A phenylalanine sat in the middle of the site, on a target helix that also carried acidic side chains, next to a loop of proline, phenylalanine and valine. The target was a response regulator from Alphaproteobacteria, or possibly one domain of it, and the binder was a 63-residue minibinder. Every structure, gain and loss described here was computed, not measured.

Target: MDGGIAVLLFEDEPLVAMFVRQALEDEGFKVLLATDSREAKEALEEEIDTAAALVTDIRLGTGLSGWELARLAREHRPGLPVVYVSGDSAVDHSAHGVPDSVMIQKPFVAAQLITALATLLNSQINESD

Starting binder: NRENMTKEERRREKLLINKLYREYLIQEKKDYIKNGSSEIKIIITEAILIYVEDKIKEVEALL

Predicted starting complex, target first:
Amino acid sequence: MDGGIAVLLFEDEPLVAMFVRQALEDEGFKVLLATDSREAKEALEEEIDTAAALVTDIRLGTGLSGWELARLAREHRPGLPVVYVSGDSAVDHSAHGVPDSVMIQKPFVAAQLITALATLLNSQINESD
Amino acid sequence: NRENMTKEERRREKLLINKLYREYLIQEKKDYIKNGSSEIKIIITEAILIYVEDKIKEVEALL
Repeated sequence: MDGGIAVLLFEDEPLVAMFVRQALEDEGFKVLLATDSREAKEALEEEIDTAAALVTDIRLGTGLSGWELARLAREHRPGLPVVYVSGDSAVDHSAHGVPDSVMIQKPFVAAQLITALATLLNSQINESD
Repeated sequence: NRENMTKEERRREKLLINKLYREYLIQEKKDYIKNGSSEIKIIITEAILIYVEDKIKEVEALL
């Protein structure tokens, strides 16, 4: 297991955030958590150069949505793996999601998230330049 | 400091977090029913609750 692979996690629901962080850490990821849009934007500014992936809720209270935050992340890291998590409707992923991203609808089990991340990360490695 | 946790301490934390997530899901299911969410969403939530309960039992067996 490669220790220290950093994942940005943007989630404003505390129990979901705790659950996801613990699940990712069990798999050896370092988790960089932001719990609202302001923290998420700061985390992007500070960590985007070294983050291996982004996991973001679509709704983060007021401010930028997960759609917008993922687009900002991709401006700096064009191939960054992105997983969206949605509590309400998943209908807009094809319209608003960044290319080659995955959407997981709430509620979910940890395996869904881990599998999505592993698949995206493996695709990036296999296409490495 | 999470770096210094023993294996047993990590297991106890995992148990707690899974129990809290179970309670979150129970409340979400109640809200889905009250709000008239689709039957499919309620069924999926019930399946996830079963999965989380099995995870809790697995961790409890290790303690």

The binder's helix 1 lay along that phenylalanine, target Phe19, and its helix 2 met the target's Pro107–Val109 loop. All swaps were in the binder, each made on the best design so far, called the parent.

## Mutant 1

In p.Leu20Tyr + p.Tyr21Phe, the old leucine had touched target Leu15, while the tyrosine had met target Phe19 and hydrogen-bonded to the Phe108 backbone. The pair was predicted to be very damaging. No reliable pose emerged, so contacts could not explain why.

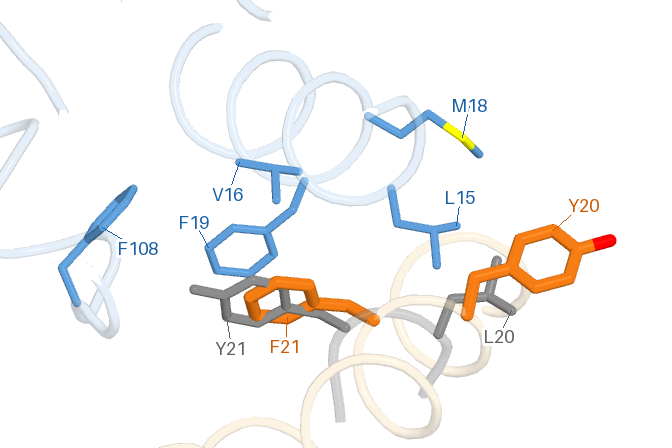
Swaps p.Leu20Tyr + p.Tyr21Phe near target Leu15, Phe19 and Phe108, with old side chains gray, new ones orange and target residues blue. Each close-up shows one of several predicted models, with close polar atoms joined by dashes; some don't hold up in repeat predictions, and the text doesn't count them.

## Mutant 2

Before p.Asn18Tyr + p.Tyr21Phe, Asn18 grazed target Phe19 and Gln22, and Tyr21 bridged target Phe19 and Phe108. The mutant was predicted to impair binding. Tyr18 rested against target Phe19 and Gln22, and Phe21 against Leu15, Val16 and Phe19. The hydrogen bond to Phe108 vanished with the hydroxyl, perhaps outweighing the added packing.

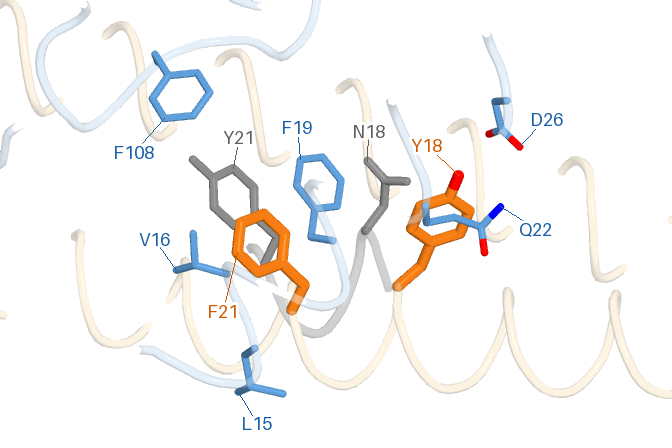
Swaps p.Asn18Tyr + p.Tyr21Phe beside target Phe19, Gln22 and Phe108.

## Mutant 3

The swaps p.Arg2Glu + p.Leu20Phe + p.Lys41Gly + p.Ile48His replaced the respective partners of target Glu25, Leu15, Gly87 and Pro107–Val109. They were expected to hurt badly. The binder could not be placed with confidence; an acid facing Glu25 and a helix-loosening glycine were plausible liabilities.

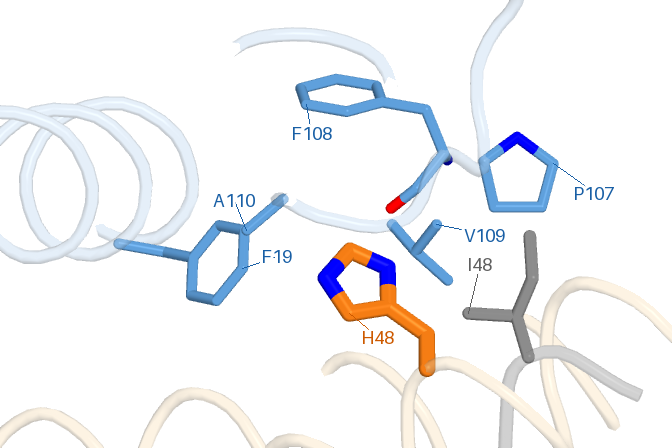
Swap p.Ile48His with target Phe19 and Pro107–Ala110.

## Mutant 4

With p.Arg2Val + p.Lys41Glu, the binder exchanged an arginine salt-bridged to target Glu25 and a lysine hydrogen-bonded to the target's Gly87 backbone. This was predicted to diminish binding. Neither replacement kept a stable contact, suggesting that at least one of those polar links mattered.

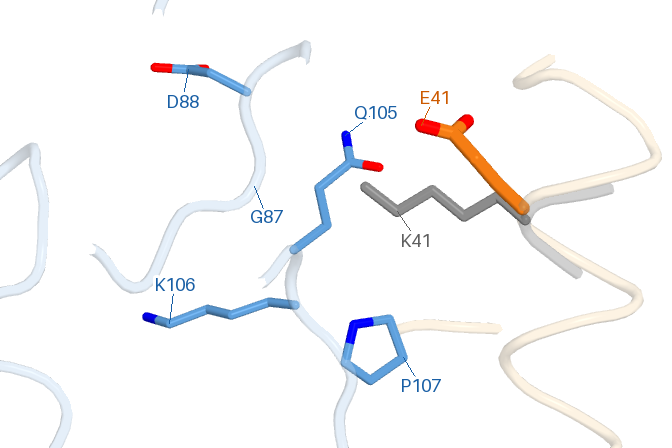
Swap p.Lys41Glu near target Gly87, Asp88 and Pro107.

## Mutant 5

Next came p.Leu20Thr + p.Tyr24His + p.Lys41Ser + p.Tyr51Met. The helix 1 pair had covered target Glu13, Leu15 and Val16, and the helix 2 pair had reached Gly87 and Val109. The set was predicted to impair binding severely. No dependable pose remained, possibly because smaller side chains weakened both helices' grip.

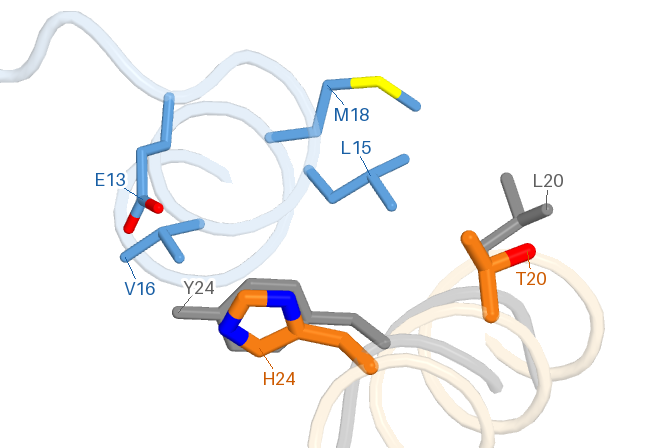
Swaps p.Leu20Thr + p.Tyr24His by target Glu13, Leu15 and Val16.

## Mutant 6

In p.Lys14Leu + p.Ile17Thr, the lysine had touched target Gln22 and salt-bridged Asp26, and the isoleucine had lain against target Met18, Phe19 and Gln22. The change was predicted to be damaging. Thr17 kept those neighbours and added a hydrogen bond to Gln22, while Leu14 retained only Gln22. The lost charge or reduced hydrophobic bulk may have been responsible, although binder Arg2 picked up Asp26.

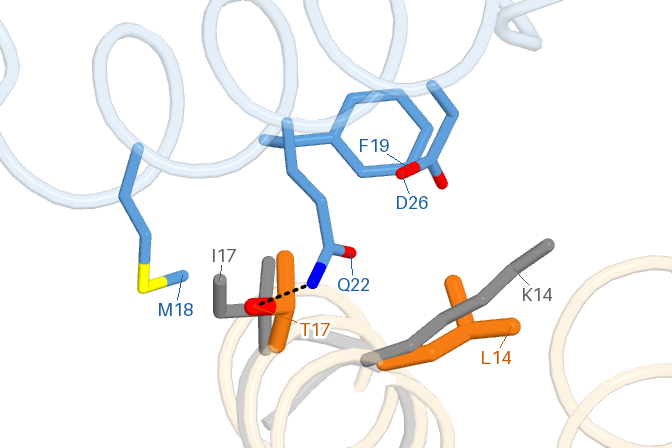
Swaps p.Lys14Leu + p.Ile17Thr against target Met18, Phe19, Gln22 and Asp26.

## Mutant 7

The set p.Lys14Tyr + p.Ile17Lys + p.Asn18Leu + p.Tyr24Met altered residues that had lined the target helix from Glu13 to Asp26. It was expected to hurt greatly. Without a trustworthy pose, a lysine forced against the nonpolar target Met18 and Phe19 was only one possible cause.

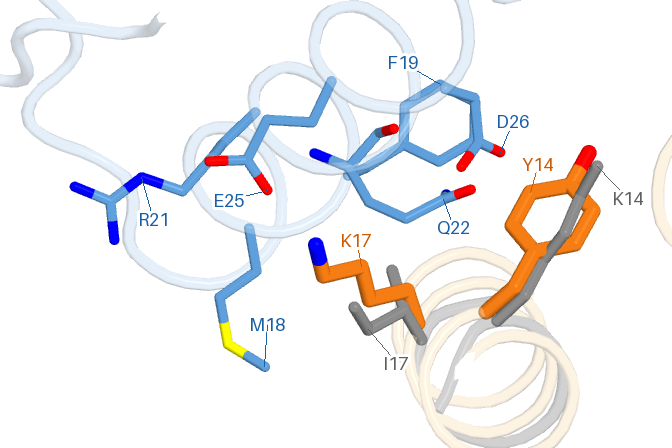
Swaps p.Lys14Tyr + p.Ile17Lys laid onto the parent's pose, near target Met18, Phe19 and Asp26.

## Mutant 8

For p.Ile17Leu + p.Leu20His, the original residues had together covered target Leu15, Met18, Phe19 and Gln22. The swaps were predicted to diminish binding sharply. Placement became uncertain; the nonpolar patch perhaps suited neither a differently branched side chain nor a polar ring.

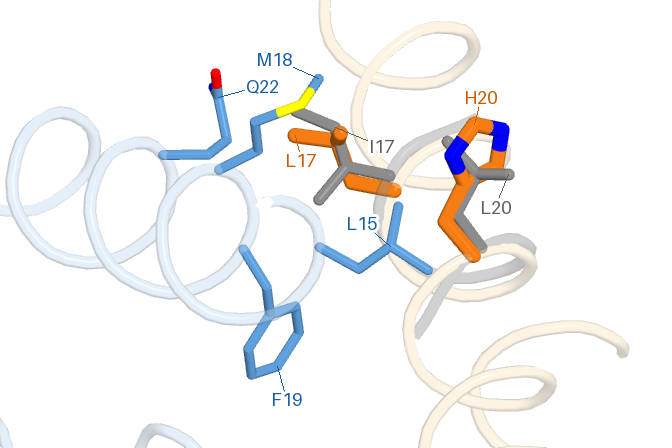
Swaps p.Ile17Leu + p.Leu20His with target Leu15, Met18, Phe19 and Gln22.

## Mutant 9

On helix 2, p.Ile48Met + p.Tyr51Leu + p.Asp54Gly + p.Lys57Ala changed two partners of the target's Pro107–Val109 loop and two residues without lasting contacts. This was expected to hurt. Met48 held target Phe108 and Val109 but not Pro107, Leu51 only brushed Val109, and binder Tyr21 lost its hydrogen bond. Looser loop packing and a glycine within the helix could both have contributed.

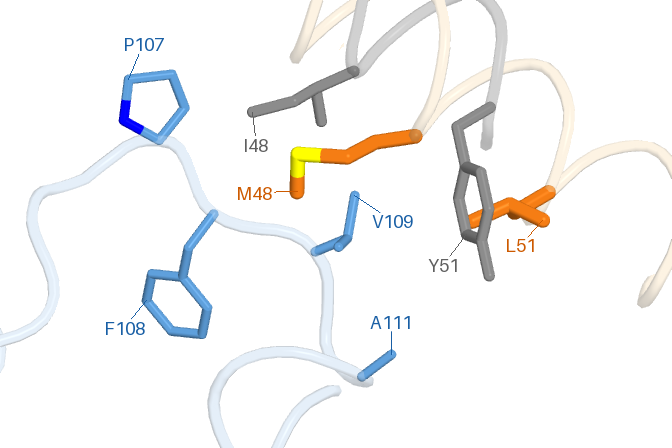
Swaps p.Ile48Met + p.Tyr51Leu beside target Pro107, Phe108 and Val109.

## Mutant 10

The swaps p.Lys14Thr + p.Tyr21Val + p.Lys41Ser + p.Tyr51Leu replaced residues with polar links to target Asp26, Phe108 and Gly87 and packing against Phe19 and Val109. They were predicted to be highly damaging. No convincing complex formed, perhaps because the shorter side chains could not reach their partners.

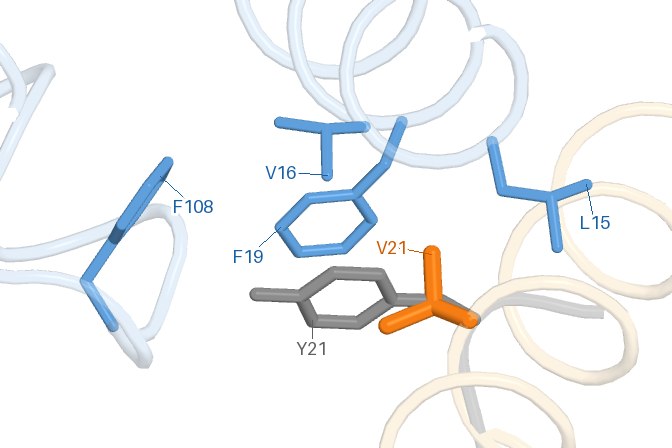
Swap p.Tyr21Val laid onto the parent's pose, near target Leu15, Val16, Phe19 and Phe108.

## Mutant 11

Before p.Arg2Gln + p.Leu20Val + p.Leu25Ile + p.Tyr32His, the first two residues met target Glu25 and Leu15, and the other two met target Pro107. The combination was predicted to impair binding strongly. The pose was unresolved, leaving open whether several modest losses had added up.

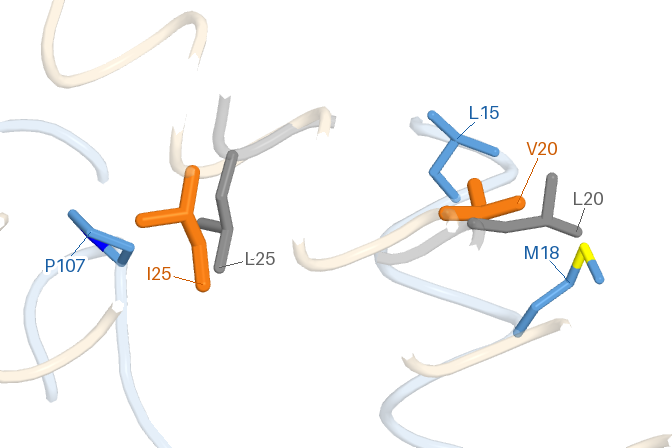
Swaps p.Leu20Val + p.Leu25Ile by target Leu15, Met18 and Pro107.

## Mutant 12

In p.Ile17Leu + p.Ile48Ala, the first isoleucine had touched target Met18, Phe19 and Gln22, and the second target Pro107–Val109. The pair was expected to hurt severely. There was no reliable pose, though alanine plausibly left a gap at the loop while leucine fitted the helix less well.

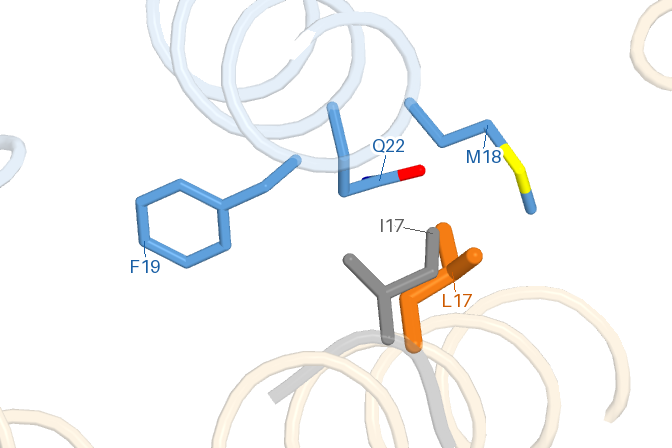
Swap p.Ile17Leu against target Met18, Phe19 and Gln22.

## Mutant 13

With p.Asn18Leu + p.Leu49Ile, the outgoing asparagine had grazed target Phe19 and Gln22, and the leucine had made no consistent contact. The mutant was predicted to improve binding and replaced the starting design as parent. Leu18 only brushed Phe19 and Ile49 stayed off the target, so contacts explained little. Leucine's greater liking for helices may have helped.

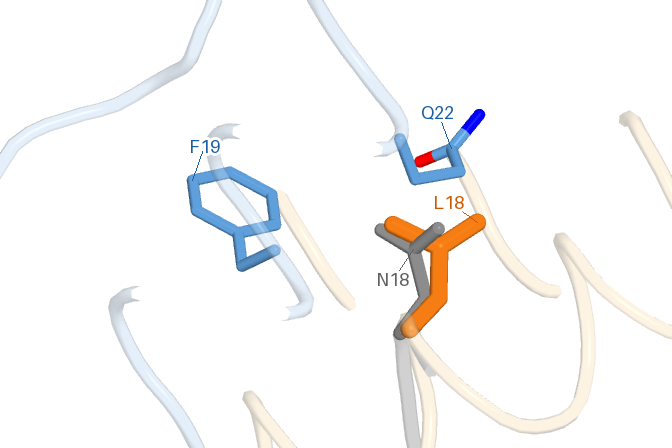
Swap p.Asn18Leu near target Phe19 and Gln22.

## Mutant 14

The set p.Glu3Gln + p.Ile17Val + p.Tyr21Phe + p.Tyr51Ile changed one noncontacting residue, two partners of target Phe19 and one of target Val109. It was predicted to diminish binding greatly. The binder moved elsewhere, with Val17 skimming target Thr62, Phe21 on Ser37 and Arg38, and Ile51 on Leu64 and Glu68. Trimming three interface side chains probably spoiled the original fit.

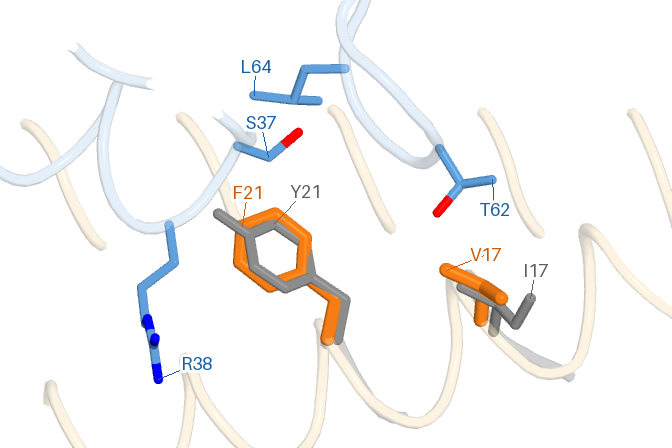
Swaps p.Ile17Val + p.Tyr21Phe, with the parent laid onto the new pose, near target Ser37, Arg38, Thr62 and Leu64.

## Mutant 15

Before p.Tyr24Lys + p.Gln27Lys + p.Ala47Ile + p.Ile48Glu, Tyr24 lay on target Glu13, Leu15 and Val16, and Ile48 on target Pro107–Val109; the other two lacked stable contacts. The set was predicted to be advantageous and was carried forward.

The pose shifted. Lys24 salt-bridged target Glu13 while still touching Leu15 and Val16, Ile47 reached target Val109, and Lys27 stayed free. Glu48 rested on target Phe19 and Val109 and hydrogen-bonded to the Ala110 backbone. Binder Tyr21 traded its hydrogen bond for packing against target Leu15 and Val16. Lysine and glutamate probably fitted because their carbon stems could pack while their tips found polar partners, but no swap was tested alone.

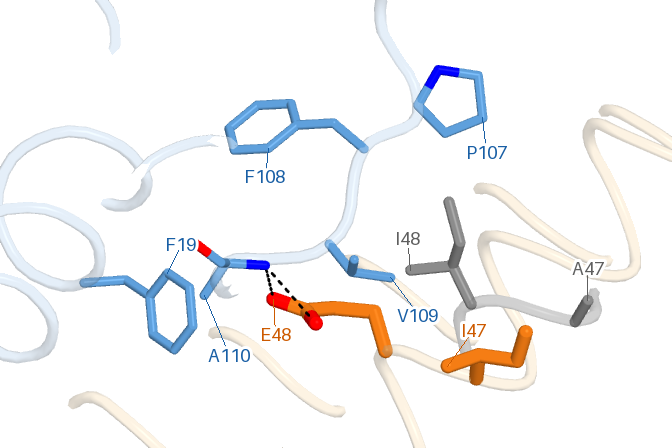
Swaps p.Ala47Ile + p.Ile48Glu beside target Phe19, Val109 and Ala110.

## Mutant 16

In p.Lys14Glu + p.Lys41Thr, the first lysine had engaged target Gln22 and Asp26, and the second by now lay on target Pro107. The swaps were predicted to be very damaging. No credible pose was found; repulsion between the new Glu14 and target Asp26 was a likely contributor.

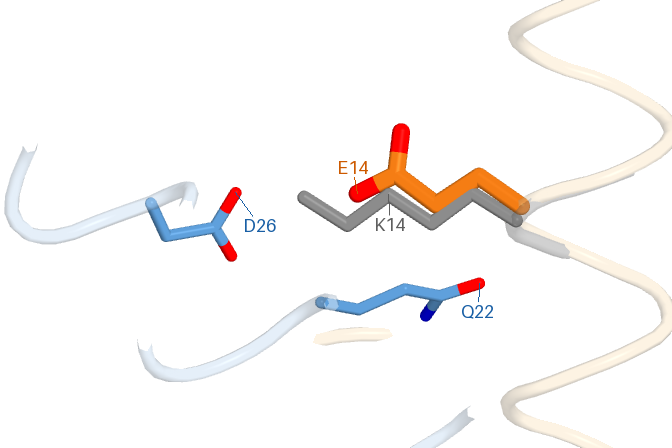
Swap p.Lys14Glu laid onto the parent's pose, near target Gln22 and Asp26.

## Mutant 17

For p.Lys41Phe + p.Ile44Thr, both old residues had touched target Pro107, and Ile44 also Phe108. The pair was predicted to boost binding and was kept. The new residues had the same partners, so contacts alone gave no explanation. An aromatic ring often sits well against proline, which may have favored Phe41, though its effect could not be separated from Thr44's.

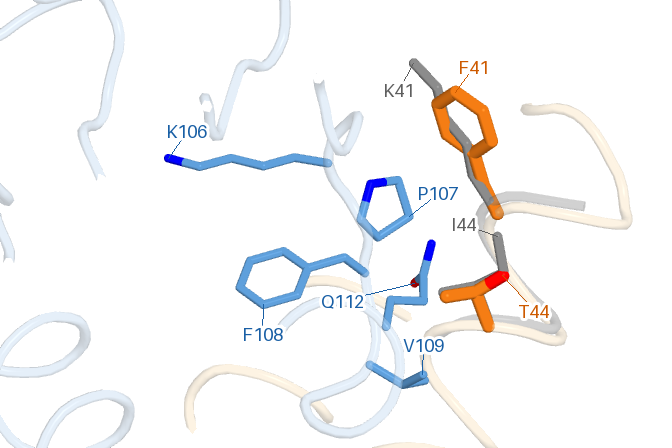
Swaps p.Lys41Phe + p.Ile44Thr with target Pro107 and Phe108.

## What the target favored

Mutant 17 was the best design, predicted to bind far better than the start. It carried p.Asn18Leu + p.Tyr24Lys + p.Gln27Lys + p.Lys41Phe + p.Ile44Thr + p.Ala47Ile + p.Ile48Glu + p.Leu49Ile, and its interface was modelled with confidence.

Final binder: NRENMTKEERRREKLLILKLYREKLIKEKKDYIKNGSSEIFIITTEIEIIYVEDKIKEVEALL

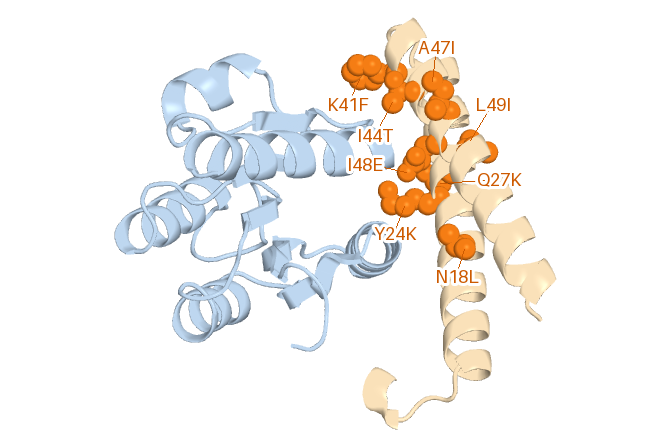
The final complex, with the target pale blue, the binder pale orange and side chains that differ from the start as orange spheres.

The predictions favored a nonpolar centre, with binder Ile17, Leu18, Leu20 and Tyr21 covering target Leu15, Val16, Met18 and Phe19. Around it they favored positive charges facing the target's acids: Lys24 at Glu13, Arg2 at Glu25, and Lys14 and Lys55 at Asp26. Along the target loop, the preferred design placed aromatic Tyr32 and Phe41 and the smaller Thr44 on Pro107, branched Ile47 on Val109, and a hydrogen-bond acceptor, Glu48, at the Ala110 backbone. Binder Tyr51 spanned target Phe19 and Ala110.

The predictions disfavored every mutant that altered binder Ile17, Leu20, Tyr21 or Tyr51, even conservatively, or removed the positive charge at position 2 or 14. Those swaps always came with others, so individual blame stayed uncertain, but they were the changes to avoid.